# Nanobody Recognition of a Nematode Prolyl Endopeptidase: A Case Study

The target is prolyl endopeptidase from the nematode *Heterodera glycines*, a serine protease that cuts after proline; the sequence shown may be one domain of it. The binder is a nanobody. Nothing here has been measured: every structure is a model, and every statement about binding is a computed prediction. Residues are numbered sequentially along each chain.

Target sequence: MFCLLRLAIFGASNGGLLTAVCSQQRPDLFGAVITQLGLLDMLRFNKLGIGSDWVSEYGDPDNATDFSYIYKYSPLQQLSVTPGKQWPATLLLSADHDDLVDVSHTLKYTAQLYHLLRTNAESWQRNPVVAKILVDQGHAFTGTPTEKKIKEKVDIYTFIARALGLKWTE

Starting nanobody: QVQLQESGGGLVQAGGSLRLSCAASAAGSSILLLGWYRQAPGKERAAAAAAFDDGRTAAADSVKGRFTISRDNAKNTVYLQMNSLKPEDTAVYYCAAILESDIFALYWGQGTQVTVSS

This is the structural model for those sequences.
């Protein structure tokens, strides 16, 4: 059983990078992690969306010196699971029309994490790991129709219930 | 910014019933989840039941069928009807809230003692 009270982290865009790195380094500290619109493939961020505008902030992954530095904190490339250590309850949110942080960050990270958990953790992993890609939405989810906002709340509520160890009644 | 006030705890004999209530107030945000945690002596605090603002409810397996959670959104109040109480239900029961504005901040009340005697 996990508890949201241990520590929970939420981050979007650059904060999504932070939440991914922290949850990988200390999965024991977090009961729940939400990575919204996260920068997760730092070796290719400069070629995705408007990522080239951030080279001055993060470095240039096409430069050999910067590459070796960036590789050490790129969530996609540093992803690993430890046998017997529960991966925290994780919700990955992205949008397919996000012009700022490309949806491929979340798609690639989710695929690699599912592969590692299915291959190495099937017998001991019980916390939910869920990815949600919002269709026809951009960064920050502005302009979302009311029906899609309701469906988003339903998915989040299901994640919260699972994270708390609760099951729907009736 | 969030205040939670529990009431309804007390001493009851095994097989009996209690109804807990929690009045909540939150300035500047709607309350996504109101629920109940409990902490038995020597154990970690654990979620028992939760009610979401859309009307759905959830409960731990250990209390399903015996505890019923209900929520009055107009009063920002959540109730826990506890039936068929057992000595192992003895705990401090805490009202808890999650705000829509920050779903990772969990707010607590001061707790109310429930004691079930054999």
């Amino acid at each position: 059983m996990f508890c949201l009270l241990r520590l929970a982290i939420f981050g979007a865009s650059n904060g999504g990078l932070l939440t991914a790195v922290c949850s990988q380094q200390r999965p024991d500290l977090f009961g729940a992690v939400i990575t919204q619109l996260g920068l997760l493939d730092m070796l290719r961020f400069n070629k995705l969306g408007i990522g080239s505008d951030w080279v001055s902030e993060y470095g240039d992954p096409d430069n050999a010196t910067d590459f070796s530095y960036i590789y050490k904190y790129s969530p996609l490339q540093q992803l690993s699971v430890t046998p017997g250590k529960q991966w925290p309850a994780t919700l990955l949110l992205s949008a397919d029309h996000d012009d700022l942080v490309d949806v491929s960050h979340t798609l690639k990270y989710t695929a690699q994490l599912y592969h590692l958990l299915r291959t190495n953790a099937e017998s001991w992993q019980r916390n939910p790991v869920v990815a949600k890609i919002l269709v026809d939405q951009g960064h920050a989810f502005t302009g979302t129709p009311t029906e899609k906002k309701i469906k988003e709340k339903v998915d989040i509520y299901t994640f919260i219930a699972r994270a708390l160890g609760l099951k729907w009644t009736e | 910014q969030v205040q939670l006030q529990e009431s309804g705890g007390g001493l009851v004999q095994a097989g009996g019933s209690l109804r807990l209530s929690c009045a909540a107030s939150a300035a500047g945000s709607s309350i996504l989840l109101l629920g109940w945690y409990r902490q038995a002596p020597g154990k970690e605090r654990a979620a028992a039941a939760a009610a979401f603002d859309d009307g759905r409810t959830a409960a731990a397996d250990s209390v399903k069928g015996r505890f019923t959670i209900s929520r009055d959104n107009a009063k920002n109040t959540v109730y826990l009807q506890m039936n068929s109480l057992k000595p192992e239900d003895t705990a401090v029961y805490y009202c808890a809230a999650i705000l829509e504005s920050d779903i990772f901040a969990l707010y607590w009340g001061q707790g109310t003692q429930v004691t079930v005697s054999s």

The starting design sits against the target's C-terminal helix and the tail after it, with a second contact near the N-terminus. In CDR2, Phe52 lies against target Tyr157, Ile160 and Trp168, while Thr57 and Ala59 pair through their backbones with target Thr169 and Lys167. Leu32 in CDR1 also meets Tyr157. In CDR3, Glu100 forms a salt bridge with target Lys153, and Phe104 rests on target Ala8, Ile9, Phe10 and Ile34. This is the first working design; each mutant below is compared with the working design of its moment.

1. R56I + T57I, both in CDR2. Applied to the working design, this pair is predicted to disfavor binding. Arg56 lies against target Tyr157 and Trp168; Thr57 pairs with target Thr169 through its backbone and adds a side-chain hydrogen bond. The mutant's pose is too uncertain to show what the isoleucines do. One plausible cost is polarity, since isoleucine cannot replace the threonine's side-chain hydrogen bond, but the two mutations are not separated. The working design stays.

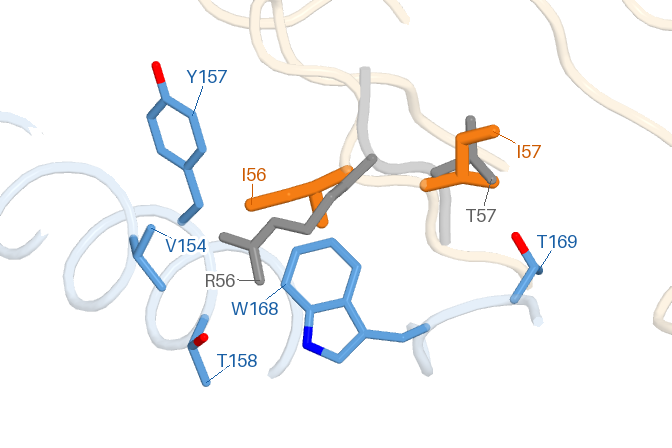
R56I + T57I, laid onto the earlier design's pose, with the old side chains gray, the new ones orange and target residues Tyr157, Trp168 and Thr169 among those in blue. Each close-up shows one of several predicted models, with close polar atoms joined by dashes; the discussion ignores those that don't recur across predictions.

2. L33I + L99Y, in CDR1 and CDR3. Predicted affinity after this pair stands above that of the working design. Leu33 only grazes target Ile160 and Leu164, whereas Ile33 lies firmly against target Tyr157 and Ile160. Residue 99 has no steady target contact before or after. The pose also shifts: Asp53 now rests on Tyr157, Arg56 hydrogen-bonds to target Thr158 and Ile103 reaches target Phe10, while Leu32 leaves Tyr157, Phe52 leaves Ile160 and Phe104 leaves Ala8. The better apolar contact at 33 may help, though neither mutation is tested alone. Both are carried forward.

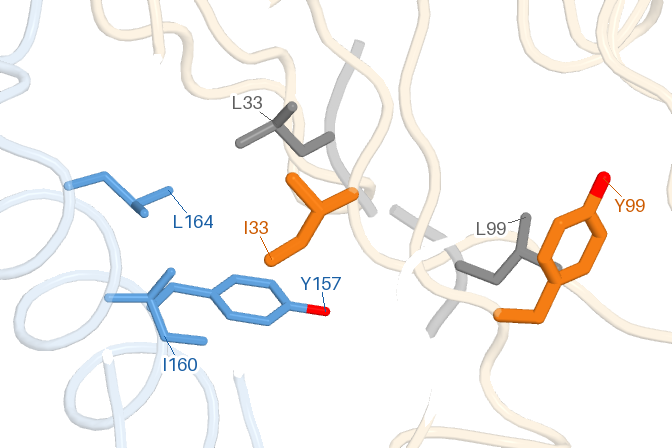
L33I + L99Y, with target residues Tyr157, Ile160 and Leu164.

3. A59P, in CDR2. This mutation in the binder, when compared with the working design, produces much looser predicted binding. Ala59 pairs backbone to backbone with target Lys167, and the mutant's own pose cannot be trusted in detail. Proline lacks the backbone N–H of other residues and restricts the chain, so it probably disturbs this pairing. Ala59 is retained.

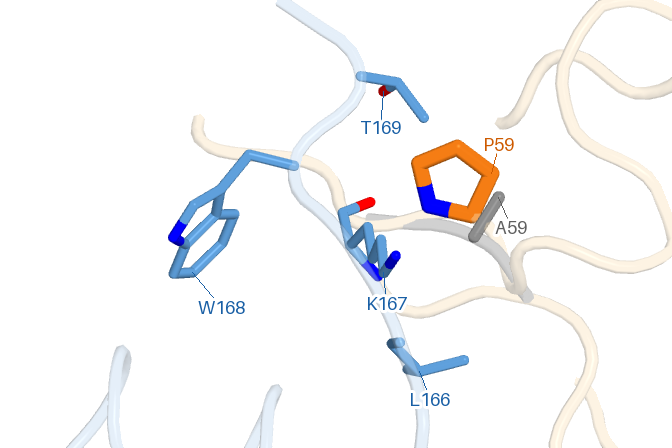
A59P, laid onto the earlier design's pose, with target residues Leu166, Lys167, Trp168 and Thr169.

4. I33L + T57R, in CDR1 and CDR2. Applied to the working design, this pair is expected to disfavor binding. It returns position 33 to leucine, where isoleucine lies on target Tyr157 and Ile160, and replaces Thr57, which holds target Thr169 through both backbone and side chain. The modelled pose is unreliable, so the new contacts stay unknown. Leucine's different shape may suit the site less well, but the loss could come from either mutation or from both. The working design is unchanged.

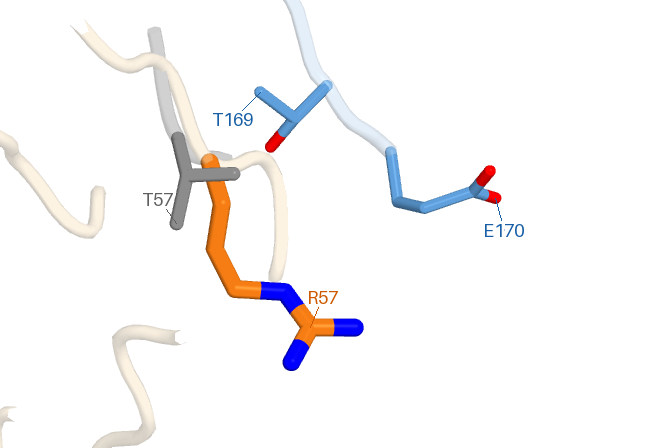
The T57R part of I33L + T57R, with target residues Thr169 and Glu170.

5. T57R + I103A, in CDR2 and CDR3. Predicted affinity after this pair stands above that of the working design. Arg57 keeps the backbone pairing with target Thr169, gives up threonine's side-chain hydrogen bond and lies along target Glu170, whose opposite charge may welcome it. Ala103 loses isoleucine's contact with target Phe10 and merely grazes target Leu18. Elsewhere, Glu44 gains a salt bridge with target Arg6. T57R also appears in the weaker mutant 4, so its effect depends on its company or is outweighed there, and the gain here cannot be assigned to one mutation. Both join the working design.

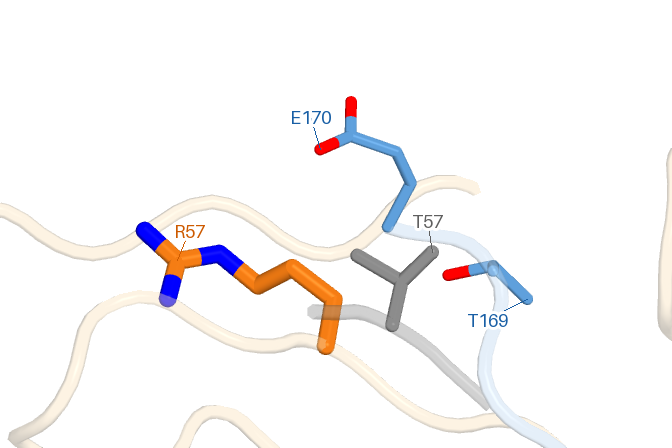
The T57R part of T57R + I103A, with target residues Thr169 and Glu170.

6. F52L + D53T, neighbors in CDR2. Compared with the working design, this pair in the binder produces much looser predicted binding. Phe52 lies against target Tyr157 and Trp168. Asp53 forms a salt bridge with target Lys153 and both hydrogen-bonds to and rests on Tyr157. No dependable pose shows the replacements at work, but leucine lacks an aromatic ring and threonine lacks a charge, which plausibly weakens both interactions. Their shares cannot be divided. Phe52 and Asp53 stay.

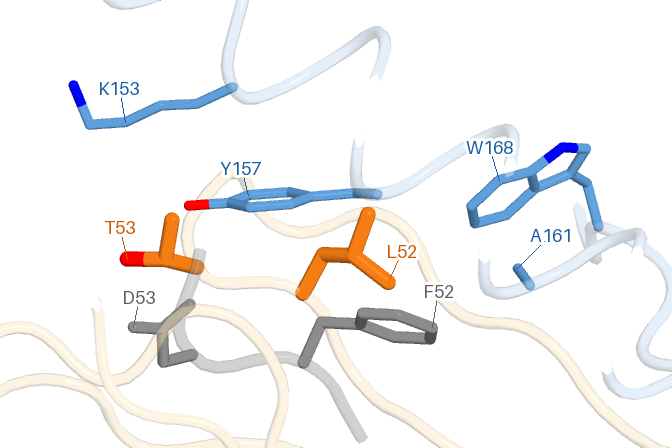
F52L + D53T, with target residues Lys153, Tyr157, Ala161 and Trp168.

7. Y107P, late in CDR3. Applied to the working design, this mutation is predicted to favor binding. Neither Tyr107 nor Pro107 has a steady contact with the target. The visible changes are nearby: Phe104 now meets target Cys22, and Leu106 meets target Phe30. Proline's restricted backbone may steady the loop, but the contacts alone do not establish this. Pro107 is carried forward.

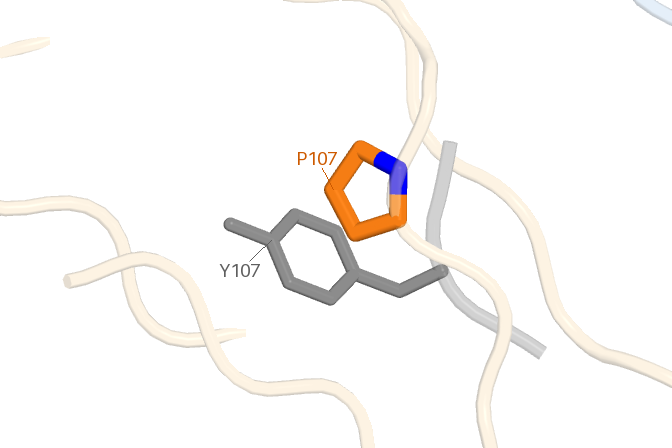
Y107P, with no target residue close enough to be drawn.

8. G55Y + I98V, in CDR2 and CDR3. Predicted affinity after this pair stands level with that of the working design. Gly55 lightly touches target Glu170, and Tyr55 finds no steady contact. Ile98 rests on target Ala8, while Val98 reaches Leu7, Ala8 and Phe10. Tyr37 gains target Leu5 and Trp108 gains target Leu4, but the salt bridge between Glu44 and target Arg6 disappears. Added apolar contact may be offset by the lost charge pair. The working design remains as it was.

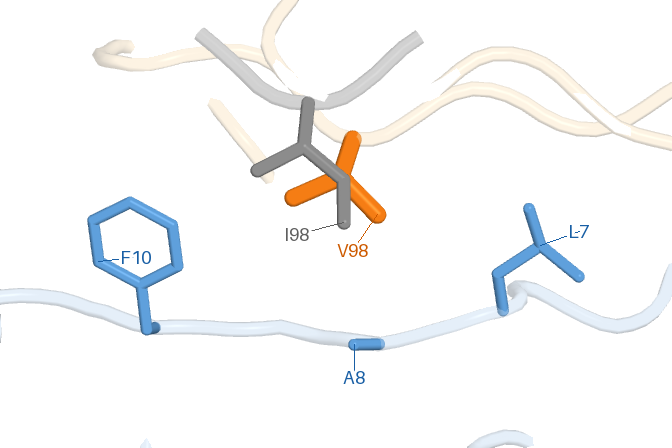
The I98V part of G55Y + I98V, with target residues Leu7, Ala8 and Phe10.

9. I98V, now alone. In the binder, this mutation produces tighter predicted binding than the working design. Ile98 lies on target Ala8; the smaller Val98 lies on both Leu7 and Ala8. As the pose shifts, Tyr37 meets target Leu5, and the side chains of Tyr37 and Arg45 hydrogen-bond to the target backbone at Gly31 and Asp28. Lost are Glu44's salt bridge with target Arg6 and Phe104's contacts with Ile9 and Leu18. Valine's smaller size may permit this closer framework contact. Set beside mutant 8, the result suggests that Tyr55 cancels the benefit there. Val98 joins the working design.

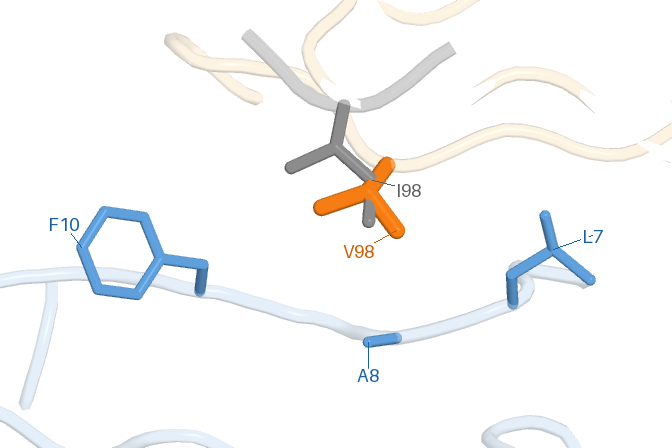
I98V, with target residues Leu7, Ala8 and Phe10.

10. D102P, in CDR3. Applied to the working design, this mutation is predicted to be binding-neutral. Asp102 forms a salt bridge with target Arg6 and touches Ile9 and Leu18. Pro102 gives up the charge, yet its backbone hydrogen-bonds to Arg6 and its ring covers more of the target, from Ile9, Phe10 and Gly11 to Gly15, Leu18 and Thr19. Ala105 gains target Leu4 as Trp108 loses it. Broader apolar contact probably compensates for the missing charge. Asp102 stays.

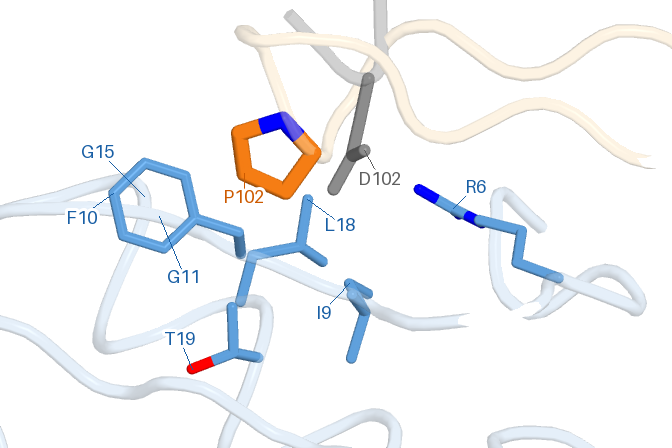
D102P, with target residues Arg6, Ile9, Phe10, Gly11, Gly15, Leu18 and Thr19.

11. F52G, in CDR2. Predicted affinity after this mutation stands far below that of the working design. Phe52 rests on target Tyr157 and Trp168, whereas Gly52 leaves only a faint touch on Tyr157. Leu32 gains contact and a backbone hydrogen bond with Tyr157, and Arg56 reaches target Val154. Against that, Asp53 no longer rests on Tyr157, Tyr37 loses its hydrogen bond at Gly31, and Ala97 loses its backbone pairing with target Leu7. Removing the aromatic side chain is the likely main cost. Phe52 is kept.

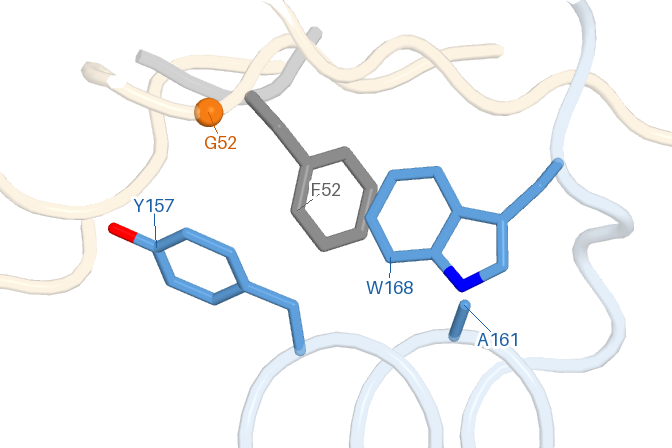
F52G, with target residues Tyr157, Ala161 and Trp168.

12. F52Y, at the same position. This mutation in the binder, when compared with the working design, produces looser predicted binding. Tyr52 still lies on target Tyr157 and Trp168, and its side chain adds hydrogen bonds to the target backbone at Tyr157 and Ala161. Leu32 also regains Tyr157. However, Ile33 loses Tyr157, and the hydrogen bonds from Tyr37 to Gly31 and from Arg45 to Asp28 vanish. The added polar hydroxyl may cost more in this largely apolar spot than its new bonds return. Phe52 stays.

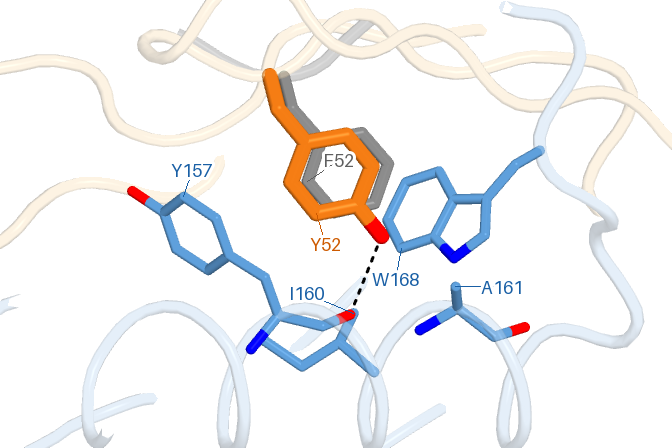
F52Y, with target residues Tyr157, Ile160, Ala161 and Trp168.

13. A59P + L106M, in CDR2 and CDR3. Applied to the working design, this pair is predicted to disfavor binding strongly. Ala59 pairs with the backbone of target Lys167, and Leu106 only brushes target Leu4. The mutant's pose is too uncertain to read. The large loss matches that of A59P alone, so proline's poor fit to backbone pairing is the likelier cause; L106M remains unjudged. Neither mutation is kept.

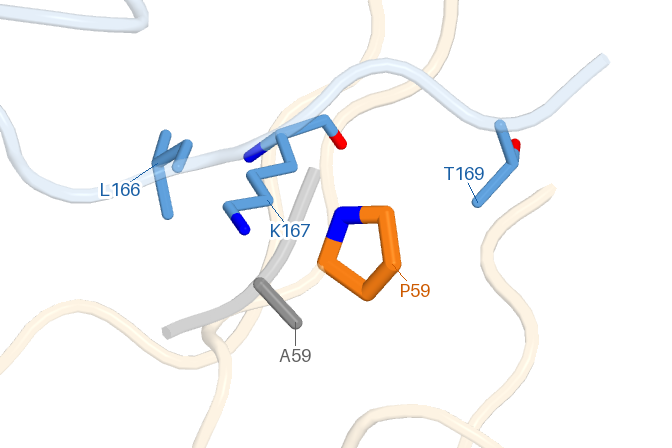
The A59P part of A59P + L106M, with target residues Leu166, Lys167 and Thr169.

14. V98I + D102G, both in CDR3. Predicted affinity after this pair stands below that of the working design. Ile98 keeps target Ala8 but loses Leu7. Gly102 loses the salt bridge with target Arg6 and the contacts with Ile9 and Leu18, leaving light touches on Phe10, Gly11 and Gly15. In the shifted pose, Trp108 gains Leu7, while Tyr37 loses Leu7 and its hydrogen bond at Gly31, and Arg45 loses its own at Asp28. Glycine offers neither charge nor side-chain bulk, a plausible part of the cost, though the mutations are not separated. Val98 and Asp102 remain.

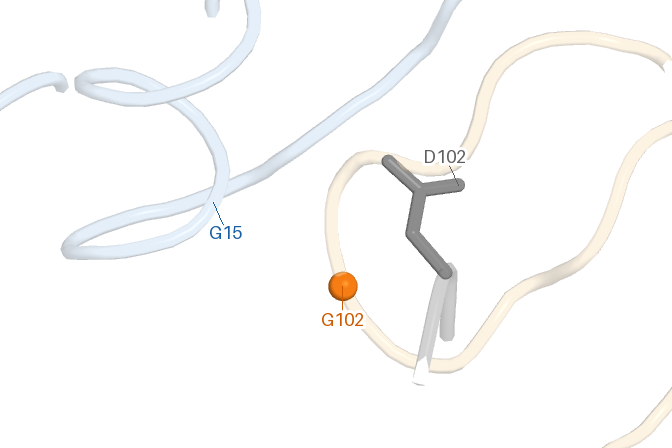
The D102G part of V98I + D102G, with the old binder laid onto the new pose and target residue Gly15.

15. R57T + D102P, in CDR2 and CDR3. Compared with the working design, this pair in the binder produces equivalent predicted binding. Thr57 keeps the backbone pairing with target Thr169 and regains a side-chain hydrogen bond to it. Pro102 again exchanges the salt bridge with Arg6 for a backbone hydrogen bond and wider contact. Ile33 loses Tyr157, Tyr37 loses its bond at Gly31, and Ala97 loses its pairing with Leu7. Since D102P is also neutral alone, threonine's hydrogen bond may roughly replace whatever arginine contributes. The working design stands.

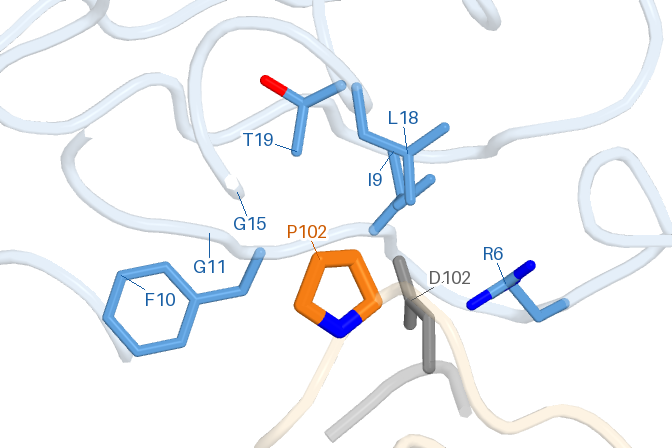
The D102P part of R57T + D102P, with target residues Arg6, Ile9, Phe10, Gly11, Gly15, Leu18 and Thr19.

16. A58Y, in CDR2. Applied to the working design, this mutation is predicted to disfavor binding. Ala58 rests on target Leu166 and Trp168, and the larger Tyr58 adds Ala161 and Lys167. Arg57 also gains Glu170, and Asp61 gains contact with Lys167. Yet Ile33 loses Tyr157, and the hydrogen bonds of Tyr37 and Arg45 to the target backbone are lost. Tyrosine's bulk probably gains local contact at the expense of the wider fit. Ala58 is retained.

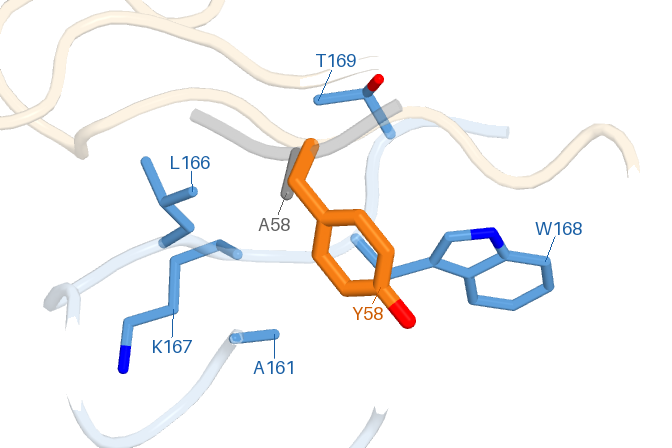
A58Y, with target residues Ala161, Leu166, Lys167, Trp168 and Thr169.

17. E100D + D102P, both in CDR3. Predicted affinity after this pair stands level with that of the working design. Glu100 has no steady target contact at this stage, and Asp100 only grazes target Phe10. Pro102 makes its familiar exchange of charge for broader contact. Phe104 gains a backbone hydrogen bond to Arg6 and Ala105 gains Leu4, while Ile33 loses Tyr157, Tyr37 loses its bond at Gly31, and Ala97 loses its pairing with Leu7. Aspartate keeps glutamate's charge, which fits a small effect. Neither mutation is adopted.

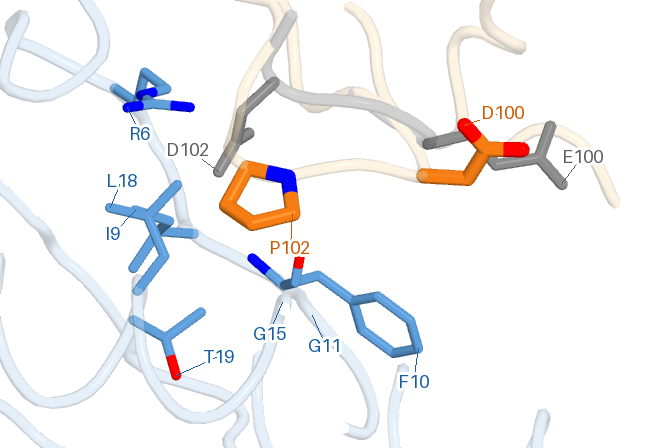
E100D + D102P, with target residues Arg6, Ile9, Phe10, Gly11, Gly15, Leu18 and Thr19.

The best design is therefore the working design reached with I98V. It carries L33I, L99Y, T57R, I103A, Y107P and I98V, and its predicted binding is far stronger than that of the starting nanobody.

Final nanobody: QVQLQESGGGLVQAGGSLRLSCAASAAGSSILILGWYRQAPGKERAAAAAAFDDGRRAAADSVKGRFTISRDNAKNTVYLQMNSLKPEDTAVYYCAAVYESDAFALPWGQGTQVTVSS

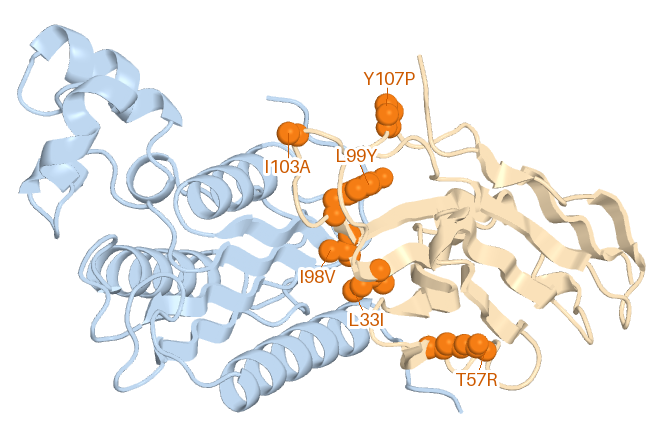
The whole final complex, with the target pale blue, the binder pale orange and the side chains that differ from the start shown as orange spheres.

What this target wants, as far as the predictions show, is an aromatic anchor on its C-terminal helix and tail. They favor phenylalanine at 52, against target Tyr157 and Trp168: glycine is much worse there, tyrosine is worse, and leucine fails in a pair. Asp53 suits target Lys153 and Tyr157, although its only replacement came with F52L. Position 59 needs a residue that can pair through its backbone with target Lys167, and proline is to be avoided. Position 58 favors small alanine over tyrosine. Position 57 looks tolerant: arginine and threonine both keep the backbone pairing with Thr169, while isoleucine appears only in a weaker pair.

Near the target's N-terminus, valine at 98 is favored over isoleucine, and it accompanies useful framework contacts from Tyr37 and Arg45. Position 102 accepts either a charge facing Arg6 or proline's broader surface; glycine, tested only alongside V98I, looks less suitable. Isoleucine at 33 seems to suit Tyr157 and Ile160, and Pro107 is favored without touching the target, though the reason remains open. More broadly, extra local contact is no guarantee of stronger predicted binding: F52Y and A58Y both add contacts beside the helix, lose others elsewhere and come out weaker.